The target was a bacterial DUF1971 domain-containing protein: MTQDLVGCSLPDGLIATGSSPVFERGTLPAALQQEHSLAEGFWAVLHVLAGSVRFEDLQTGEIRRISAPGRQVICPLAPHRLIADGQFRCRIDFFKSPISEPG

The starting binder was a nanobody, numbered sequentially along its chain: EVQLVESGGGLVQPGGSLTLSCAASGSTSNINIMAWYRQAPGKKRELVAGINTGGRTKYMDSVKGRFTISRDNAKNSVYLQMNSLRAEDTAVYYCAAYEKFGVGQLIYWGQGTLVTVSS

The two are predicted to dock like this:
Amino acid sequence: MTQDLVGCSLPDGLIATGSSPVFERGTLPAALQQEHSLAEGFWAVLHVLAGSVRFEDLQTGEIRRISAPGRQVICPLAPHRLIADGQFRCRIDFFKSPISEPG
Amino acid sequence: EVQLVESGGGLVQPGGSLTLSCAASGSTSNINIMAWYRQAPGKKRELVAGINTGGRTKYMDSVKGRFTISRDNAKNSVYLQMNSLRAEDTAVYYCAAYEKFGVGQLIYWGQGTLVTVSS
């Protein structure tokens, strides 16, 4: 059973914008394995479909193993990275806020 | 993959000035926004200033008129000129680069450079 980040959940009213391809150890982009965040107004859910992947919460320093079937909500500006040290299949679903800056 | 290297942090007296620099390297062709964030102990990381490739800027209210962000697109570099520094500006300053990732938007972070404003 995986846990969401403390204080990090999907708000109501987000717009689902699409999904990544299914990634495996050999296809997981390097961008996801270095420190990164989602930009303001963007959320995601990491779904572990098979095996496990480690999720490093760079705000706290904690590393969590997310095993299938598992999920991790990722909030805007939450610094994190994935650690791919085993076999897995995962997919990322993306969401955004419907509220935009005045333009 | 994108690497960001900050420099220019240090100790400065109130009212003083510093210039922060950040150079981006690696796969930079998809970077459309560069920015500076800061994080003081016990606080959330907050946007200080941002700039797009066309030169449009955004500033947090408390730094408007004191800080200026600029960009050299040829060098993939961003700069933050900080004037009239105050104790409240003390923080680790992080360079940030924004990249589209499919339908999402990622931020890459540098390692941070410490700015201390103290007498």
């Amino acid at each position: 059973m995986t846990q969401d980040l403390v204080g990090c959940s999907l708000p109501d009213g987000l717009i689902a914008t699409g999904s990544s391809p299914v990634f495996e150890r050999g296809t997981l982009p390097a961008a996801l394995q270095q420190e990164h965040s989602l930009a303001e107004g963007f959320w995601a859910v990491l779904h572990v479909l098979a095996g496990s992947v480690r999720f490093e919460d760079l705000q706290t320093g904690e590393i969590r193993r997310i095993s299938a079937p598992g999920r991790q909500v990722i909030c805007p500006l939450a610094p994190h990275r994935l650690i791919a040290d085993g076999q897995f299949r995962c997919r990322i679903d993306f969401f955004k806020s419907p509220i935009s800056e005045p333009g | 993959e994108v690497q960001l290297v900050e420099s220019g942090g240090g100790l400065v007296q109130p009212g003083g000035s510093l210039t922060l620099s950040c150079a981006a390297s690696g796969s930079t062709s998809n970077i459309n926004i560069m920015a500076w964030y800061r994080q003081a102990p016990g606080k959330k990381r907050e946007l200080v200033a941002g700039i797009n490739t066309g030169g449009r800027t955004k500033y947090m209210d408390s730094v408007k008129g004191r800080f200026t962000i600029s960009r050299d697109n040829a060098k993939n570099s961003v700069y933050l000129q900080m004037n009239s520094l105050r104790a409240e500006d003390t923080a680790v300053y992080y360079c940030a680069a924004y990249e589209k990732f499919g339908v999402g938007q990622l931020i890459y972070w540098g390692q941070g450079t410490l700015v201390t404003v103290s007498s």

All structures and outcomes here were computed, and none was confirmed by experiment.

The first mutant carried Gln105Trp in the binder's CDR3 loop, where glutamine lay against target Ala39 and Phe42 and shared a backbone hydrogen bond with Ala39. Predicted affinity diminished versus the incumbent, the best design so far. Tryptophan kept the bond and reached target Pro102 but stopped packing against Ala39, apparently a poor exchange.

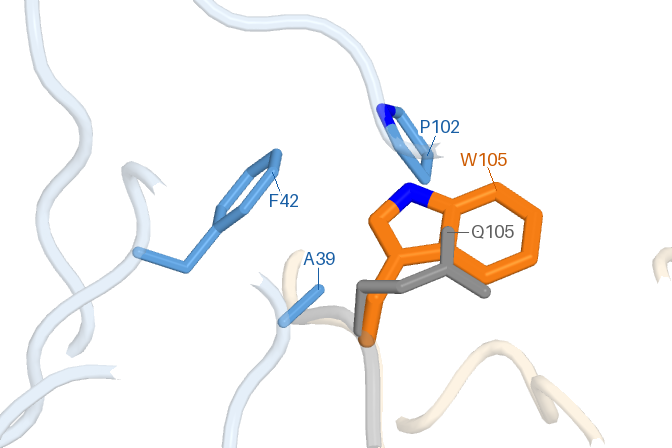
Gln105Trp, with the old side chain in gray, the new one in orange, and target Ala39, Phe42 and Pro102 in blue. In every panel, a dashed line is a polar contact in that particular model; only those that persist from model to model count as bonds in the text.

Gln105Tyr replaced the same glutamine beside target Ala39 and Phe42. It probably impaired binding severely, according to the prediction. No reliable pose emerged, but the two aromatic substitutions together suggested that this site suited a slender, flexible side chain.

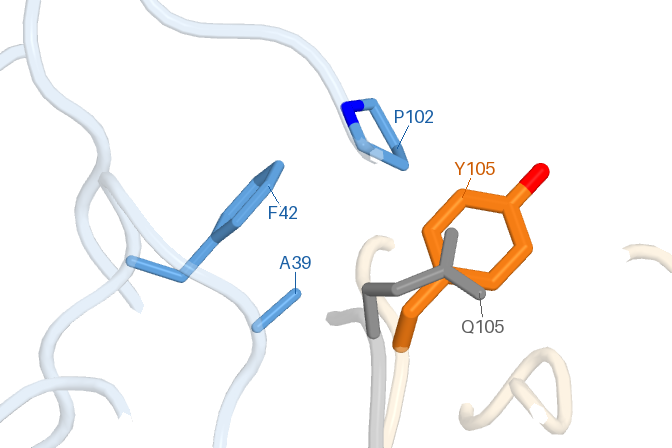
Gln105Tyr near target Ala39, Phe42 and Pro102.

Val103Gly removed a CDR3 side chain that had touched target strand residues Thr17, Gly18 and Phe94. The predicted call was enhanced binding, and this mutant became the incumbent. Glycine traded that packing for a backbone hydrogen bond to target Thr17, while binder Phe101 lost contact with target Phe23. Shedding the branched side chain may have let the backbone approach the strand more comfortably.

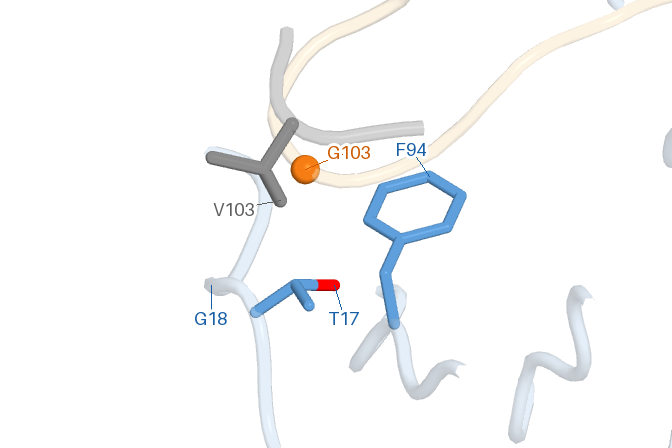
Val103Gly with target Thr17, Gly18 and Phe94.

Leu106Phe enlarged a CDR3 residue that rested on target His36. For this mutant, computed affinity declined sharply. The ring touched target Leu32, His36, Leu38 and Phe94, and binder Lys44 met target Met1. The added contacts did not explain the loss, although the ring may have crowded a space that leucine fitted.

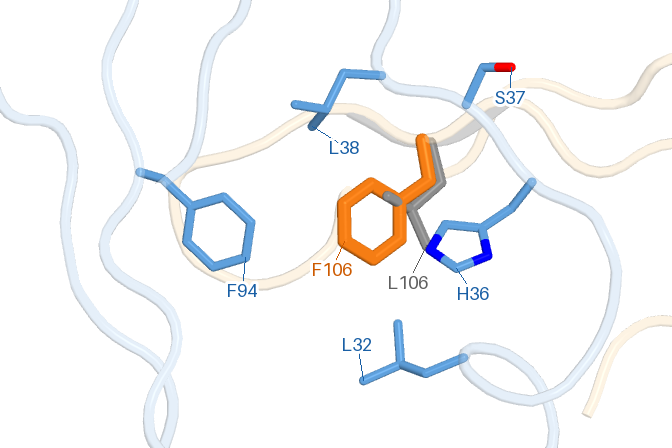
Leu106Phe among target Leu32, His36, Leu38 and Phe94.

Phe101Trp altered a CDR3 ring seated in a hydrophobic patch of target Pro29, Leu32 and Phe94. Where this mutation was made, modelled affinity slipped. Tryptophan kept those partners and added target Phe23, and binder Arg45 formed a salt bridge with target Glu35. These gains left the decline unexplained, though the larger indole may have fitted awkwardly.

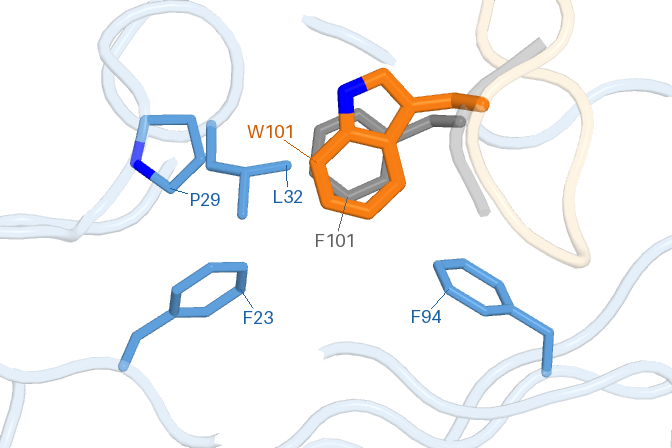
Phe101Trp with target Phe23, Pro29, Leu32 and Phe94.

Gly104Pro changed a CDR3 glycine that only grazed target Phe42 and Phe94. Against the target, it was predicted to make a worse binder. Proline packed against both rings, but binder Gly103 lost its hydrogen bond to target Thr17, and binder Ile107 left target Leu38. Proline's constrained backbone plausibly pulled its neighbors out of position.

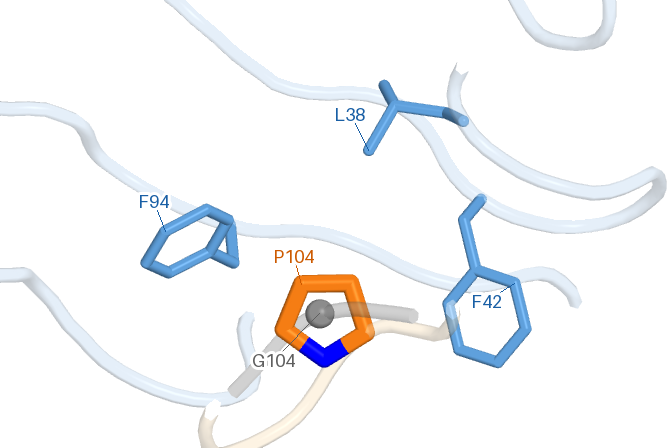
Gly104Pro beside target Leu38, Phe42 and Phe94.

Gly103Ile replaced the glycine whose backbone bonded to target Thr17. Expected affinity fell far below the incumbent's. The complex could not be modelled with confidence, but isoleucine, like the original valine, branches next to the backbone, and both results implied little room for such bulk.

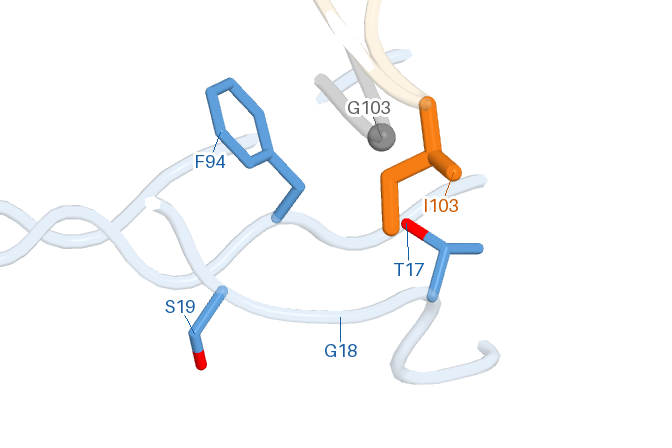
Gly103Ile near target Thr17, Gly18, Ser19 and Phe94.

Gly102Tyr put a ring at a CDR3 position with no consistent target contact. The calculation indicated that it probably improved binding, so it joined Val103Gly in the incumbent. Tyrosine settled against target Ser20, Pro21 and Phe94, and binder Phe101 regained target Phe23. Aromatic rings pack well on proline and phenylalanine, so this one likely covered a surface previously left unused.

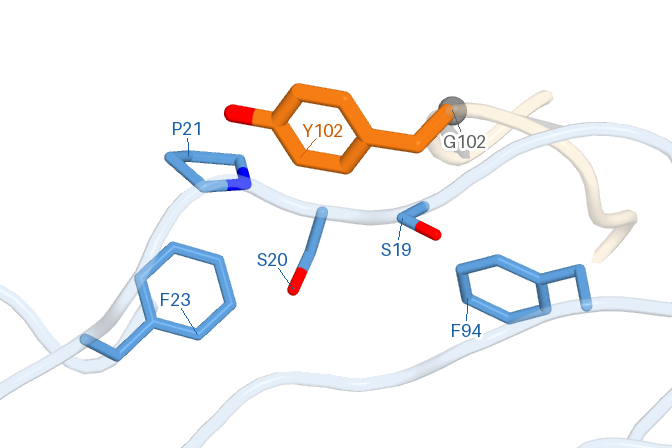
Gly102Tyr with target Ser20, Pro21, Phe23 and Phe94.

Asn30Gly removed a CDR1 side chain that had no lasting contact with the target. The prediction showed essentially no effect on binding, and the incumbent stayed. Glycine made no steady contact either, as one would expect away from the interface.

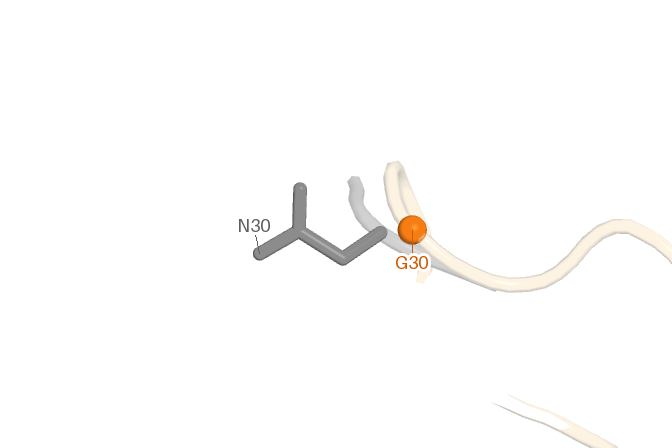
Asn30Gly, with no target residue close enough to draw.

Glu99Asp shortened a CDR3 side chain that just brushed target Ala31. For this mutant, predicted affinity held about steady, and the mutation was not kept. Aspartate lost that light touch, and binder Tyr108 stopped packing against target Gln34, suggesting that neither contact mattered much.

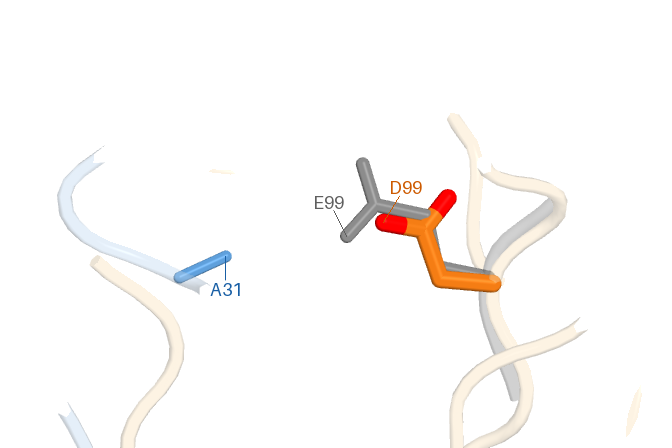
Glu99Asp near target Ala31.

Gly104Trp placed the largest side chain where glycine had skimmed target Phe42 and Phe94. With this mutation, computed affinity dropped steeply. Tryptophan reached target Leu38, Phe42, Ile92 and Phe94, but binder Phe101 lost target Phe23 and Phe94, and binder Tyr102 lost target Ser20. It seemed to gain its place by displacing better-positioned rings.

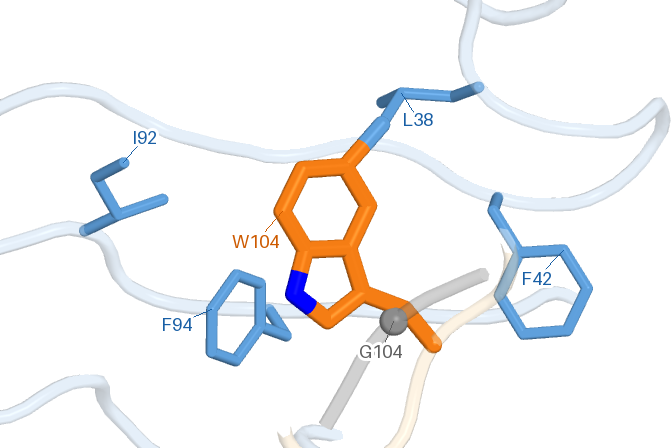
Gly104Trp among target Leu38, Phe42, Ile92 and Phe94.

Tyr108Gln exchanged a CDR3 ring lying across target Ala31, Gln34 and His36 for an amide. It made for a much worse binder in the prediction. With no trustworthy pose, the cause remained uncertain, but glutamine presumably could not replace the ring's broad, flat surface.

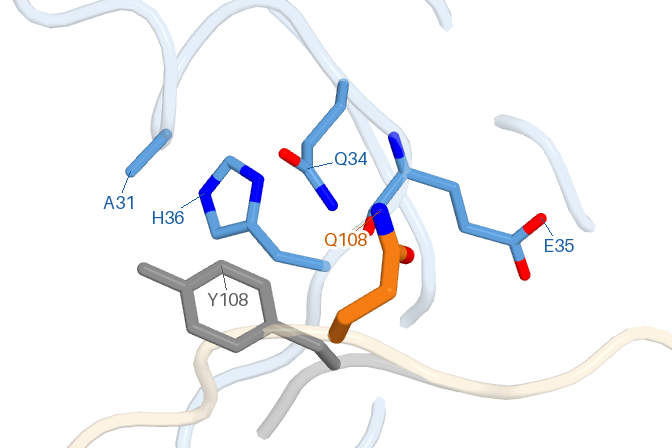
Tyr108Gln laid onto the incumbent's pose, with target Ala31, Gln34, Glu35 and His36.

Tyr98Glu introduced an acid at a CDR3 position that had packed against target Ala39. Predicted affinity improved over the incumbent, and the mutation was carried forward with Gly102Tyr and Val103Gly. Glutamate scarcely reached Ala39 and found no new partner, so the contacts did not account for the gain.

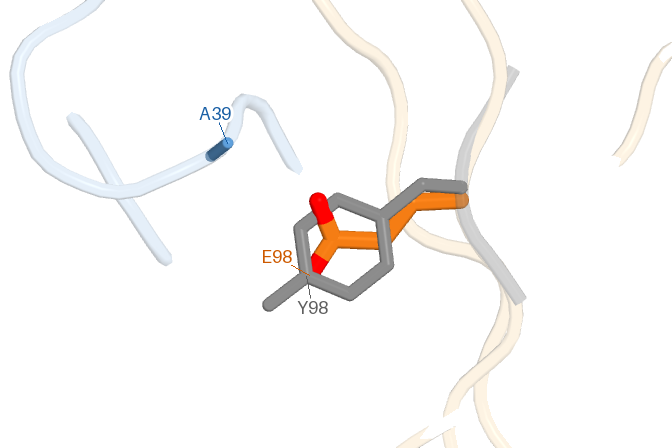
Tyr98Glu beside target Ala39.

Ile107Arg changed a CDR3 residue that lay along target Ser37, Leu38 and Ala39 and bonded backbone to backbone with Ser37. As modelled, it probably weakened binding greatly. The hydrogen bond survived, but the packing vanished, as did that of binder Tyr102 against target Phe23 and binder Trp109 against target Ser37. A long, charged chain seemed a poor substitute for compact hydrophobic bulk along this strand.

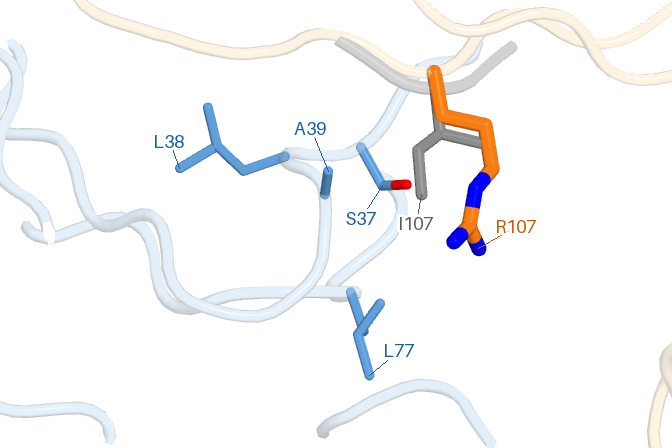
Ile107Arg with target Ser37, Leu38, Ala39 and Leu77.

Ile107His replaced the same isoleucine along target Ser37, Leu38 and Ala39. The predicted call was reduced binding. Histidine kept the backbone bond and touched target Ser37, Ala39 and Leu77, but missed Leu38. Packing was also lost between binder Tyr108 and target Ala31, and between binder Trp109 and target Ser37. Retaining some of isoleucine's contacts may explain why histidine cost less than arginine.

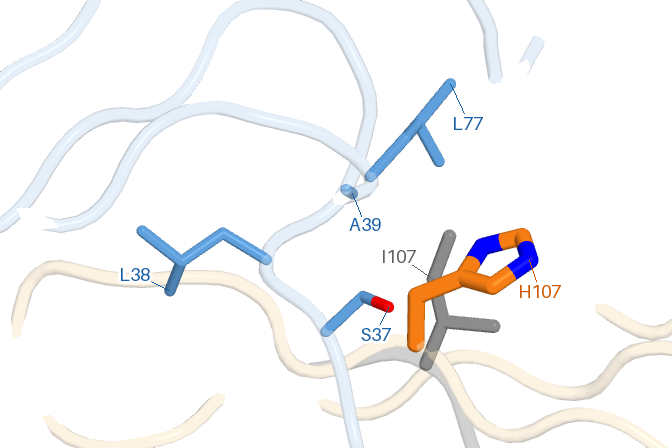
Ile107His with target Ser37, Leu38, Ala39 and Leu77.

Tyr108Phe removed the hydroxyl from the ring contacting target Ala31, Gln34 and His36. For this mutant, modelled affinity stayed roughly level, and tyrosine remained in the incumbent. Phenylalanine kept the same partners. Read alongside Tyr108Gln, this suggested that the ring mattered and the hydroxyl was dispensable.

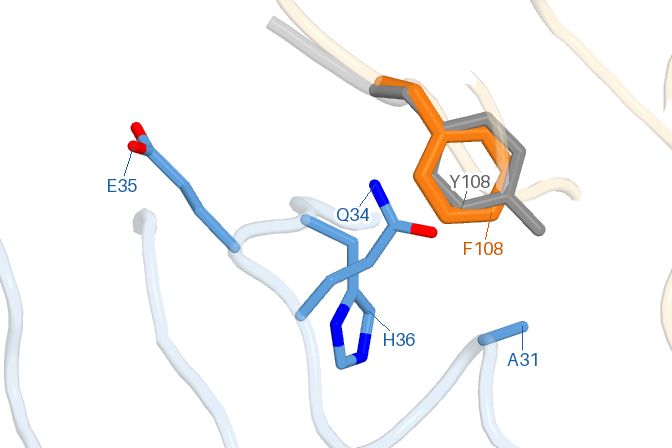
Tyr108Phe beside target Ala31, Gln34, Glu35 and His36.

Gly104Trp was then made in the incumbent carrying Glu98, where glycine still lightly touched target Phe42 and Phe94. With it, predicted affinity plunged. Tryptophan contacted target Leu38, Phe42, Ala44, Ile92 and Phe94. Binder Phe101 gained target Ala31 but lost Phe94, and binder Tyr102 lost target Ser20, again pointing to displacement of the neighboring rings.

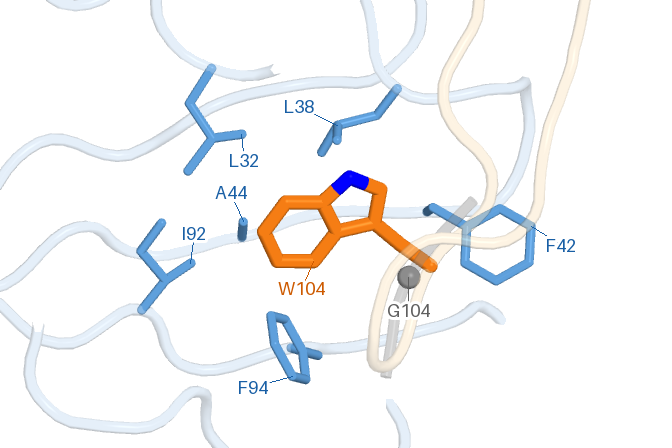
Gly104Trp among target Leu38, Phe42, Ala44, Ile92 and Phe94.

Phe101Asn put a small polar residue in place of the ring touching target Phe23, Pro29, Leu32 and Phe94. It was expected to make a worse binder. Asparagine only grazed Phe94, and binder Val2 and Tyr108 lost their interactions with target Gln34. A new backbone hydrogen bond between binder Tyr102 and target Ser19 apparently could not repay the loss of hydrophobic packing.

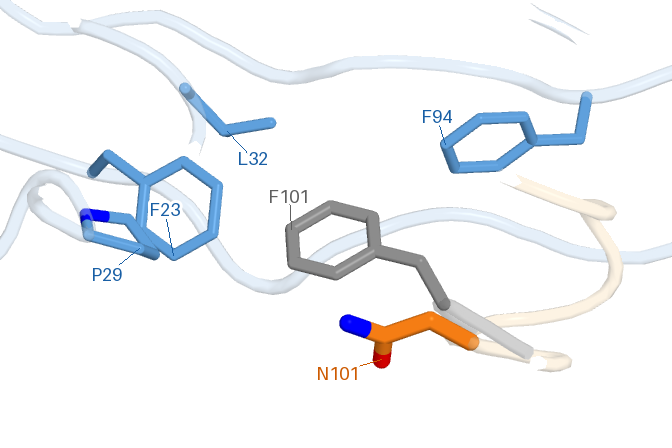
Phe101Asn with target Phe23, Pro29, Leu32 and Phe94.

Tyr102Phe took the hydroxyl off a ring that by then contacted target Ser20, Pro21, Phe23 and Phe94. Computed affinity was approximately retained, and the incumbent stood. Phenylalanine preserved all those contacts, so the benefit at this position probably came from the ring itself.

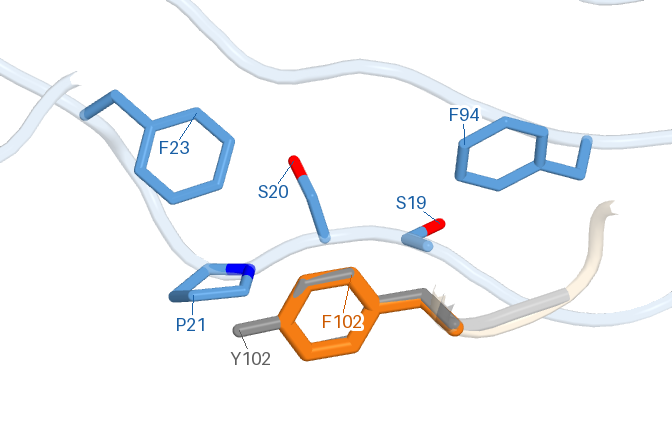
Tyr102Phe with target Ser20, Pro21, Phe23 and Phe94.

The best design overall combined Tyr98Glu, Gly102Tyr and Val103Gly, and was predicted to bind far better than the starting nanobody: EVQLVESGGGLVQPGGSLTLSCAASGSTSNINIMAWYRQAPGKKRELVAGINTGGRTKYMDSVKGRFTISRDNAKNSVYLQMNSLRAEDTAVYYCAAEEKFYGGQLIYWGQGTLVTVSS

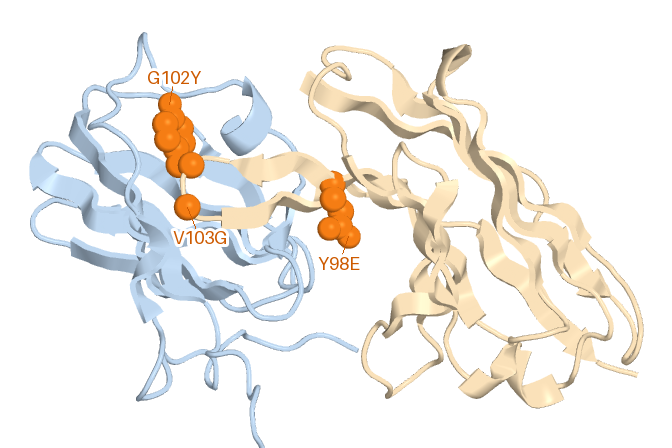
The final complex, with the target in pale blue, the binder in pale orange, and side chains that differ from the start as orange spheres.

The predictions favored a binder whose CDR3 carried most of the interface, with backbone hydrogen bonds from Gly103, Gln105 and Ile107 to target Thr17, Ala39 and Ser37, respectively. They favored phenylalanine at binder position 101 and either tyrosine or phenylalanine at 102, together covering the hydrophobic surface around target Phe23 and Phe94. Either ring also served at binder position 108, against target Ala31, Gln34 and His36. Between these rings, the binder did best with glycine at 103 and 104, slender glutamine at 105, and aliphatic leucine and isoleucine at 106 and 107. Glutamate was preferred to tyrosine at 98 for unclear reasons, while the binder's framework residues Val2 and Trp109 made contacts but were never varied.

The predictions disfavored bulk or rigidity at binder positions 103 and 104, larger aromatic side chains at 101, 105 and 106, and polar or charged replacements at 101, 107 and 108. Extra contacts alone were a poor guide, especially when a new side chain gained them at its neighbors' expense.